The target, a bacterial winged helix DNA-binding domain-containing protein: MIIPDDIDPVIHERVRLLIIATLALVPEMSFNELKSTLSLTDGNLSGHSRKLEDAGYIEIEKSFQGRRPHTVLRLTKKGRLAYQRHLEMLRTIVERAEEMQE

The starting binder, a nanobody: QVQLVETGGGLVQAGGSLRLSCAASGNIENLDSLGWYRQAPGKQRELVAAIIFRDLNVYADSVQGRFTISRDNAKNAVYLQMNSLTPEDTAVYFCNAKSFNLGGGFELYNYWGQGTQVTVSS

This is the structural model for those sequences.
Amino acid sequence: MIIPDDIDPVIHERVRLLIIATLALVPEMSFNELKSTLSLTDGNLSGHSRKLEDAGYIEIEKSFQGRRPHTVLRLTKKGRLAYQRHLEMLRTIVERAEEMQE
Amino acid sequence: QVQLVETGGGLVQAGGSLRLSCAASGNIENLDSLGWYRQAPGKQRELVAAIIFRDLNVYADSVQGRFTISRDNAKNAVYLQMNSLTPEDTAVYFCNAKSFNLGGGFELYNYWGQGTQVTVSS
Repeated sequence: MIIPDDIDPVIHERVRLLIIATLALVPEMSFNELKSTLSLTDGNLSGHSRKLEDAGYIEIEKSFQGRRPHTVLRLTKKGRLAYQRHLEMLRTIVERAEEMQE
Repeated sequence: QVQLVETGGGLVQAGGSLRLSCAASGNIENLDSLGWYRQAPGKQRELVAAIIFRDLNVYADSVQGRFTISRDNAKNAVYLQMNSLTPEDTAVYFCNAKSFNLGGGFELYNYWGQGTQVTVSS
């Protein structure tokens, strides 16, 4: 049985889920590398990253390498736990769907 | 308790190709990610490629278009096809598998192979 009110709406969005899943693979990733890796535009990545940051799921660190802006994104402990819960929810949904087909 | 063993490393000239294999001794079907990382001398370990959500491939920018990750669930194996190699690809390559379970956090189910050396000569 699916319980829709248990689904995290911040994480469930397709692009944000990909951002979190990718950040879970590494300690950190630069904005430009993440954009290239996921084939996103600047605006698309920036907007989704802001929503993840507002939820406390990622940290965004802005700095300079020489005179060039440099932005690094990291999955927080809160974000990692929220992602983990989201994956367990999806696994449960898939398992129930498979049981109904049998 | 997944054990991972990499093979296929070696010495290759720039422009050449190598295929890395990772054999798993445990069931990898239910793991959340399978991937390859690399570490060059004096550098931090970095992501090369990963498979998430069963069949979604993610690549580091530096290898996009040149490397291909794949899996074979019947053989319990993960592969990395590396084409158009350059000396900057020289590193130890590690196979990795992750599971994100509630019981112990991320690190509890983070399995690493021992690595295989890839050396690209100019």

Residues are numbered sequentially along each chain, without an antibody numbering scheme. All structures and outcomes here come from a prediction model, and real binding may differ.

The site is mostly helical. On one stretch, target L25 is surrounded by binder L47, A50, I52 and K98, and its backbone hydrogen bonds to binder Y37. On another, target Y83, Q84 and L87 meet F100 of the binder's CDR3, while target R91 forms a salt bridge with binder D32. Each mutant is compared with its parent, the best design so far.

We begin with F106→Y in CDR3, where the phenylalanine has no stable contact with the target. The predicted result is a gain in binding over the parent. The tyrosine rests against target R85, and its hydroxyl may suit this polar edge better than a bare ring does. The mutant becomes the parent.

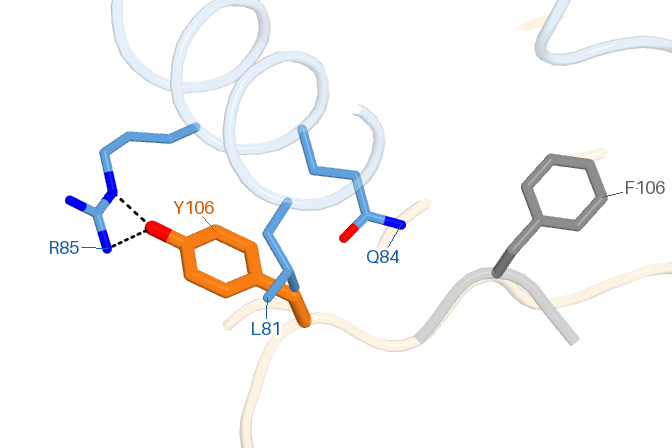
F106→Y near target L81, Q84 and R85, with the old binder laid onto the new pose; in close-ups, old side chains are gray, new ones orange and target residues blue. Only one of the repeated predictions is pictured each time, with dashes for its possible hydrogen bonds; some don't hold up in repeat predictions, and the text doesn't count them.

The next mutant combines L56→I, L102→K and Y106→F. In the parent, L56 grazes target L18, L102 lies against target E88 and Y106 against target R85. In the model, this binder underperforms the parent. I56 packs against L18, K102 only skims E88, F106 moves to target K77 and L81, and binder F53 reaches target Y83. Undoing the earlier gain at 106 is a plausible cause, but the three effects cannot be separated.

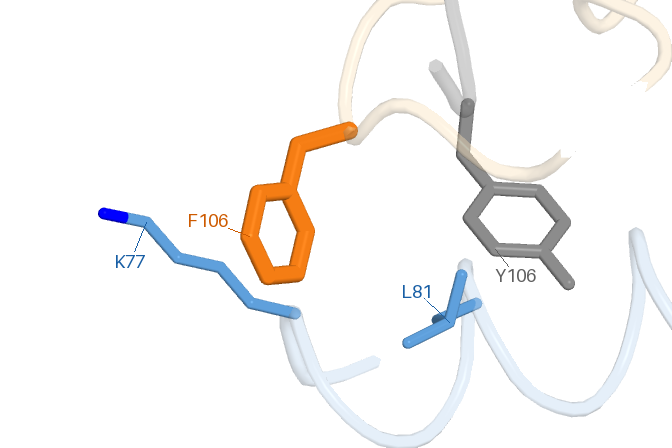
Y106→F with target K77 and L81, the old binder overlaid on the new pose.

In CDR2, F53→L changes a residue that sits on target L17 and A21. Next to the parent, the mutant is predicted to bind better. Leucine keeps both contacts and adds target Y83, while neighbouring binder I52 gains target A21. A smaller, more flexible hydrophobic side chain probably lets the loop settle between the helices. L53 is carried forward.

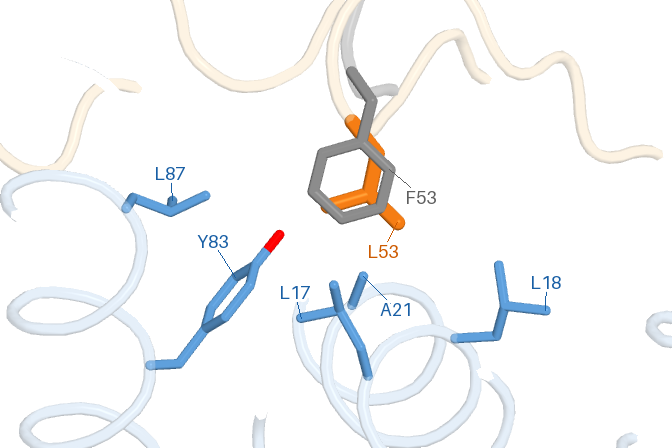
F53→L among target L17, L18, A21, Y83 and L87.

Y106→G removes a ring that, in this parent, leans on target L81. The replacement yields a roughly equivalent binder in the prediction. Glycine only brushes target L81 and Q84, so the ring appears dispensable, perhaps because backbone freedom offsets the lost packing. The parent keeps Y106.

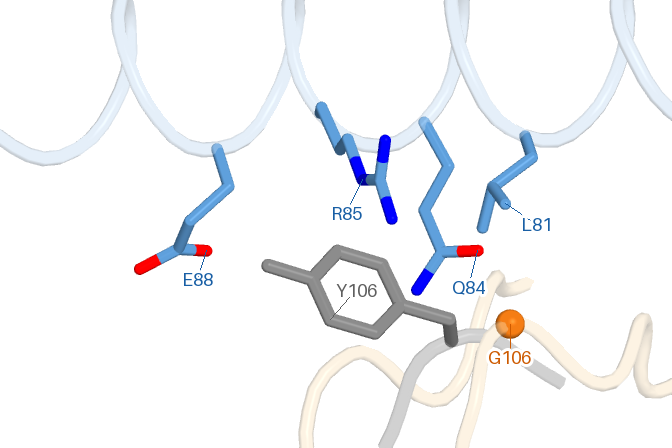
Y106→G beside target L81, Q84, R85 and E88.

I52→S alters the binder residue covering target A21 and L25. It is expected to lower affinity sharply, and the model finds no reliable binding arrangement. Serine is short and polar, so it probably leaves this hydrophobic patch poorly covered.

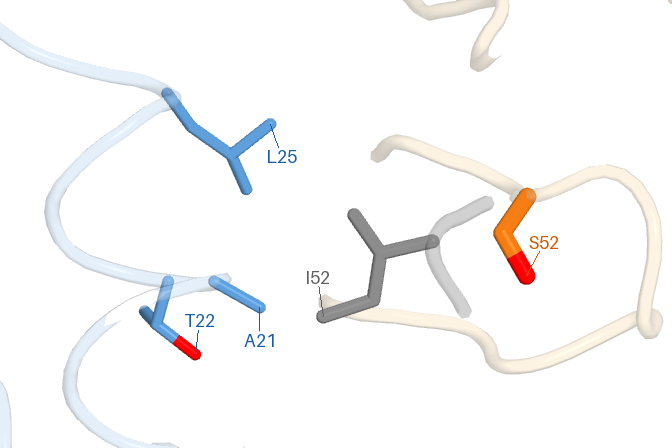
I52→S with target A21, T22 and L25, the mutant placed on the parent's pose.

Now take D32→M, S33→L and N101→D together. D32 contacts target L87 and pairs with target R91, S33 grazes target L25, and N101 has no lasting contact in this parent. With these introduced, predicted affinity falls steeply, and the binder cannot be placed with confidence. Methionine cannot form the salt bridge and leucine may crowd L25, though neither is tested alone.

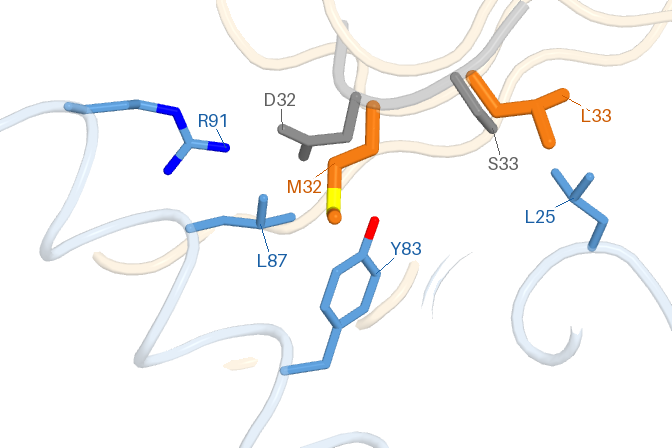
D32→M and S33→L near target L25, Y83, L87 and R91, the mutant placed on the parent's pose.

E29→R reverses a charge in CDR1, at a residue that does not engage the target. Computed binding is on a par with the parent. Arginine finds no partner either, which likely explains why the charge matters so little. E29 stays.

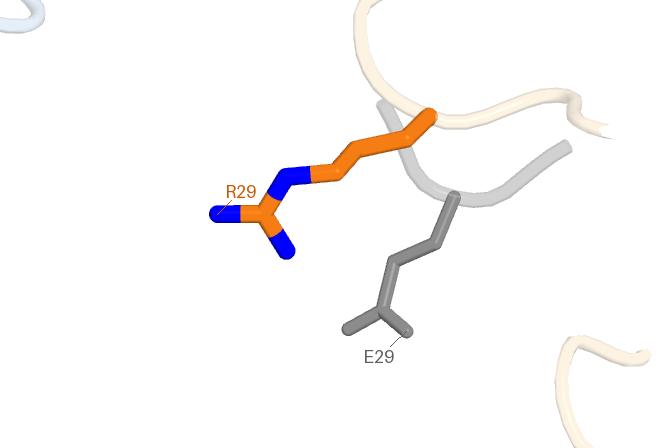
E29→R, the old binder overlaid on the new pose, with no target residue close enough to draw.

Another mutant carries L53→S, N101→A and G104→D. Of the old residues, only L53 has stable contacts, with target L17, A21 and Y83. The modelled binder does far worse than the parent and has no dependable pose. Putting a small polar group into that hydrophobic pocket is the leading suspect, although the CDR3 replacements may contribute.

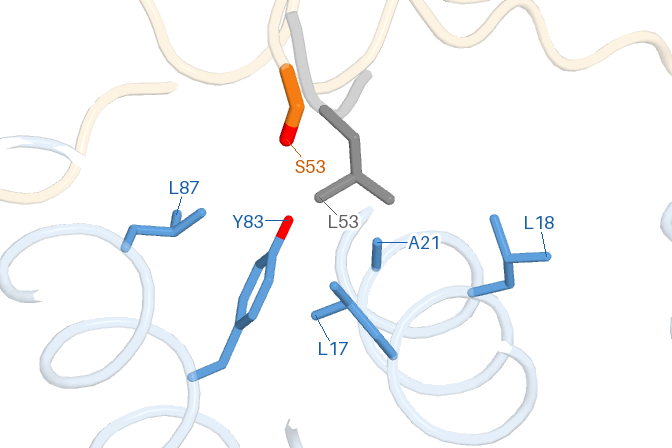
L53→S among target L17, L18, A21, Y83 and L87, the mutant placed on the parent's pose.

L53→T changes the same pocket residue, this time with Y59→P and L108→V. Y59 lightly touches target T37, and L108 skims target R80 and Q84. This mutant is predicted to bind much more weakly than the parent, again with no trustworthy arrangement. Threonine may be too short and polar for the pocket, and proline could also distort the strand leaving CDR2.

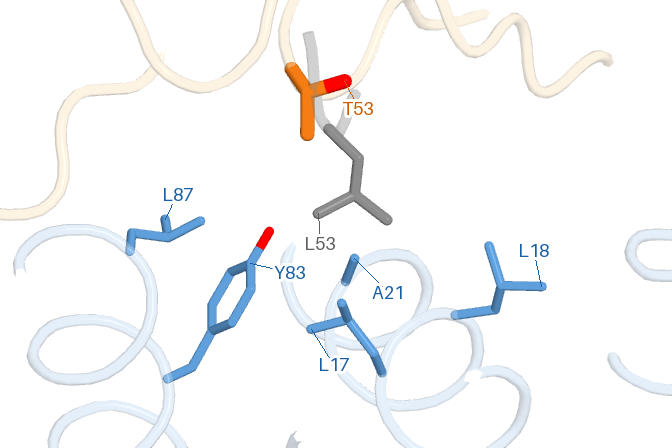
L53→T among target L17, L18, A21, Y83 and L87, the mutant placed on the parent's pose.

L102→K now comes alone, at a position with no persistent contact in this parent. It gives a binder of about equal predicted strength. The lysine does lie against target E88 and forms a salt bridge, but exposed ion pairs often gain little over contact with water, which may be the case here. The parent is unchanged.

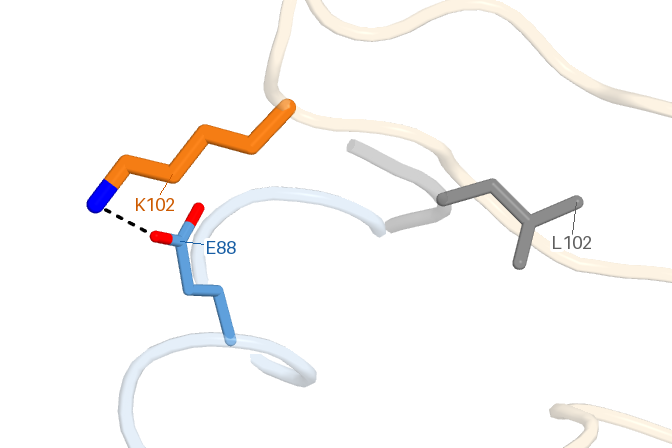
L102→K and target E88, the old binder overlaid on the new pose.

Consider N57→T, G104→R and Y106→G. N57 and G104 have no firm contacts, while Y106 rests on target L81. The set is expected to leave affinity essentially intact. T57 and R104 find no partners, and G106 brushes target R80, L81 and Q84. These positions seem tolerant, but nothing is carried forward.

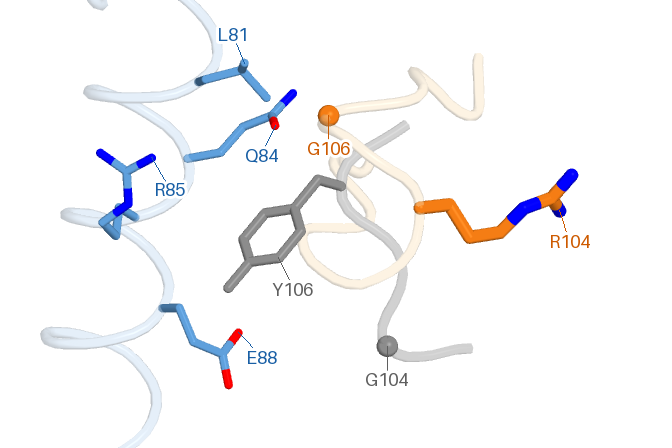
Y106→G and G104→R near target L81, Q84, R85 and E88.

I52→V, L56→Y and V58→T all fall in CDR2. I52 covers target A21 and L25, L56 grazes target L18, and V58 grazes target L25 and T37. With the three in place, modelled affinity drops greatly.

V52 keeps L25 but loses A21. Y56 spreads over target L18, T37 and L38, and T58 hydrogen bonds to T37. The whole binder shifts, bringing its D32, S33 and L53 onto target L25. D32 loses target L87 and R91, and binder Y37 loses its bond to the L25 backbone. The new contacts apparently cannot repay the loss of the original ones.

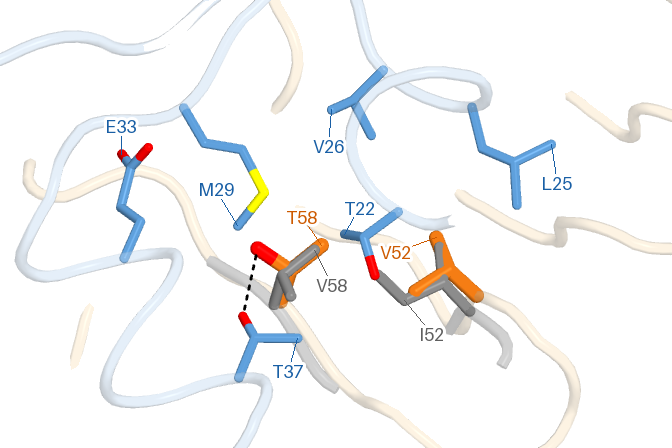
I52→V and V58→T with target T22, L25, V26, M29, E33 and T37, the old binder overlaid on the new pose.

The following mutant joins N30→S, L102→K and Y106→G. Neither N30 nor L102 holds a contact, and Y106 lies on target L81. The computed result is a gain in binding over the parent, and all three are carried forward.

S30 and K102 make no stable contacts, but the backbone of G106 hydrogen bonds to target R80 and Q84. The backbone of binder N101 also bonds to Q84, binder L108 meets target A24, and binder D32 leaves target L87. Glycine may let CDR3 approach the helix more closely. Yet Y106→G and L102→K were each neutral alone and N30→S is never isolated, so the credit belongs to the combination.

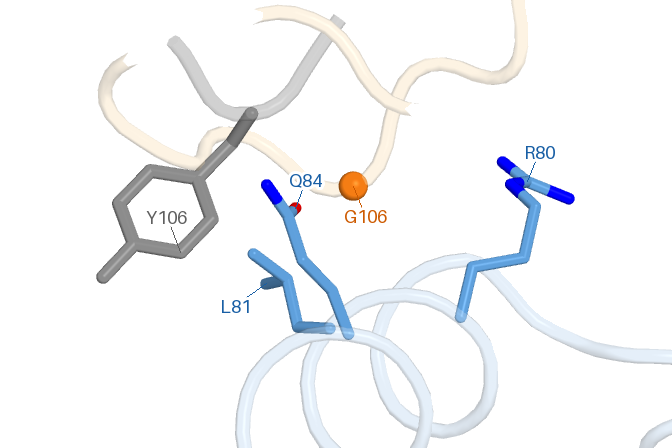
Y106→G with target R80, L81 and Q84, the old binder overlaid on the new pose.

On this parent we make F100→Y, G104→R and G106→F. F100 packs against target R80, Y83, Q84 and L87, G104 grazes Q84, and G106 makes its backbone bonds. The binder is predicted to underperform the parent. It adopts a different pose, with Y100 on target L25 and L87 and R104 unengaged. F106 keeps a backbone bond to Q84 and lies across target Q84, L87, E88 and R91. The added bulk may displace CDR3, though no single replacement can be blamed.

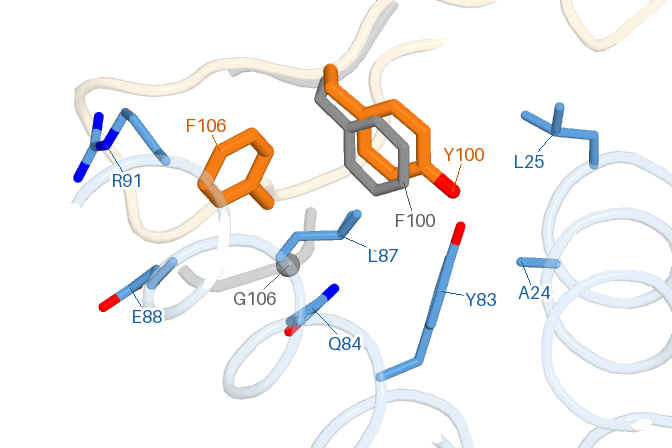
G106→F and F100→Y with target A24, L25, Y83, Q84, L87, E88 and R91, the old binder overlaid on the new pose.

Next come S33→L, L53→I and L108→M. S33 skims target L25, L53 occupies the pocket of target L17, A21 and Y83, and L108 rests on target A24. The mutant is expected to bind far worse than the parent, and its placement is unreliable. Isoleucine branches closer to the backbone than leucine and may fit poorly. S33→L, present in an earlier large loss, is also a suspect.

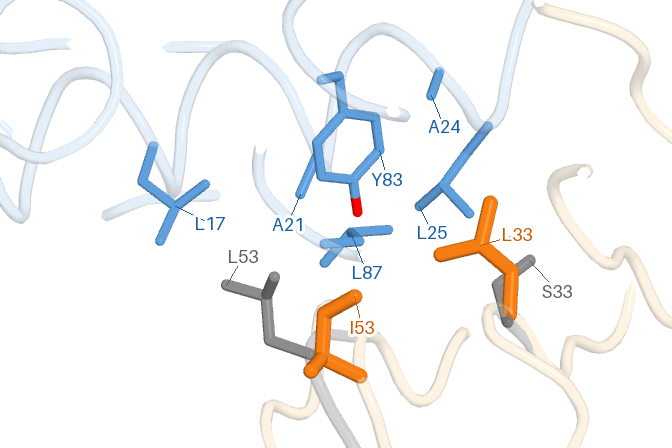
L53→I and S33→L with target L17, A21, A24, L25, Y83 and L87, the mutant placed on the parent's pose.

I52→L is combined with N57→L and N101→D. I52 covers target A21 and L25, N57 has no regular partner, and the N101 backbone bonds to target Q84. Together they make a poorer binder in the prediction. L52 and D101 keep the same contacts and L57 adds none, so the contacts do not explain the loss.

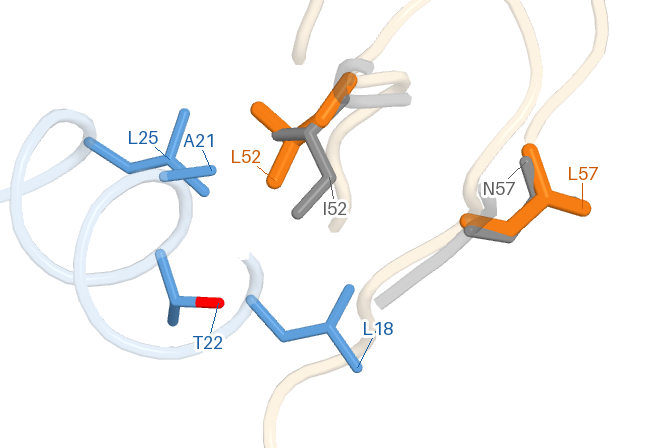
I52→L and N57→L near target L18, A21, T22 and L25.

S33→D, Y59→D and G106→E introduce acidic side chains. S33 and Y59 lightly touch target L25 and T37 respectively, while G106 bonds to target R80 and Q84. The replacements are expected to reduce affinity greatly. Both aspartates keep the light contacts, but E106 lies on target L81 without the backbone bonds, and binder L108 loses target A24. Charges beside leucines and a loosened CDR3 could both be responsible.

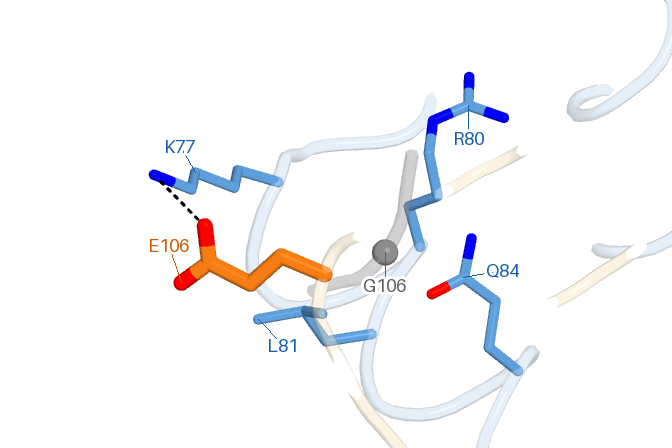
G106→E beside target K77, R80, L81 and Q84.

The best design overall carries N30→S, F53→L, L102→K and F106→G, the last reached by way of tyrosine. It is predicted to bind far better than the starting nanobody, with a confidently modelled interface.

Its sequence: QVQLVETGGGLVQAGGSLRLSCAASGNIESLDSLGWYRQAPGKQRELVAAIILRDLNVYADSVQGRFTISRDNAKNAVYLQMNSLTPEDTAVYFCNAKSFNKGGGGELYNYWGQGTQVTVSS

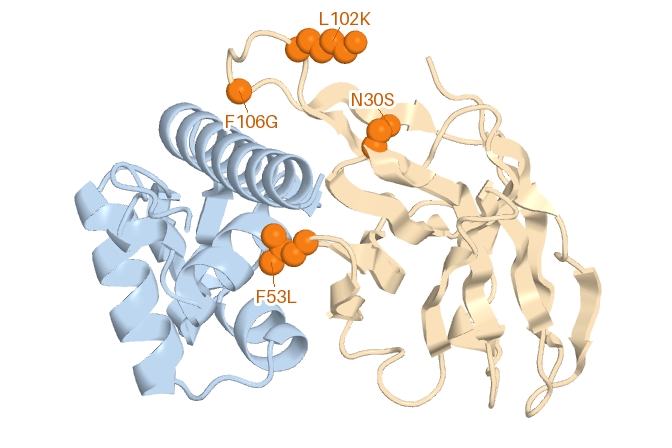
The final complex, with the target pale blue, the binder pale orange and side chains that differ from the start as orange spheres.

For this target, the predictions favor close hydrophobic cover of its L17, A21, L25 and Y83. Binder I52 and L53 are central, with isoleucine and leucine the best residues tried at those respective positions. Binder L47, A50 and K98 complete the packing around target L25, F100 covers target R80, Y83, Q84 and L87, and L108 rests on target A24. At the rim, binder L56, V58 and D61 meet target L18, T37 and S36.

The favored polar contacts are binder D32 with target R91, binder Y37 with the target L25 backbone, and the CDR3 backbone at N101 and G106 with target Q84, with G106 also reaching R80. Glycine suits 106 in the company of S30 and K102, while binder positions 29 and 102 tolerate a positive charge without benefiting from it alone.

The predictions argue against small polar residues at binder 52 and 53. With less certainty, since these were tested only in combination, they also discourage bulk or charge at 33, loss of the acid at 32, and large or acidic side chains in place of G106. Extra rim contacts are unlikely to help if they pull the binder out of its seat around target A21 and L25.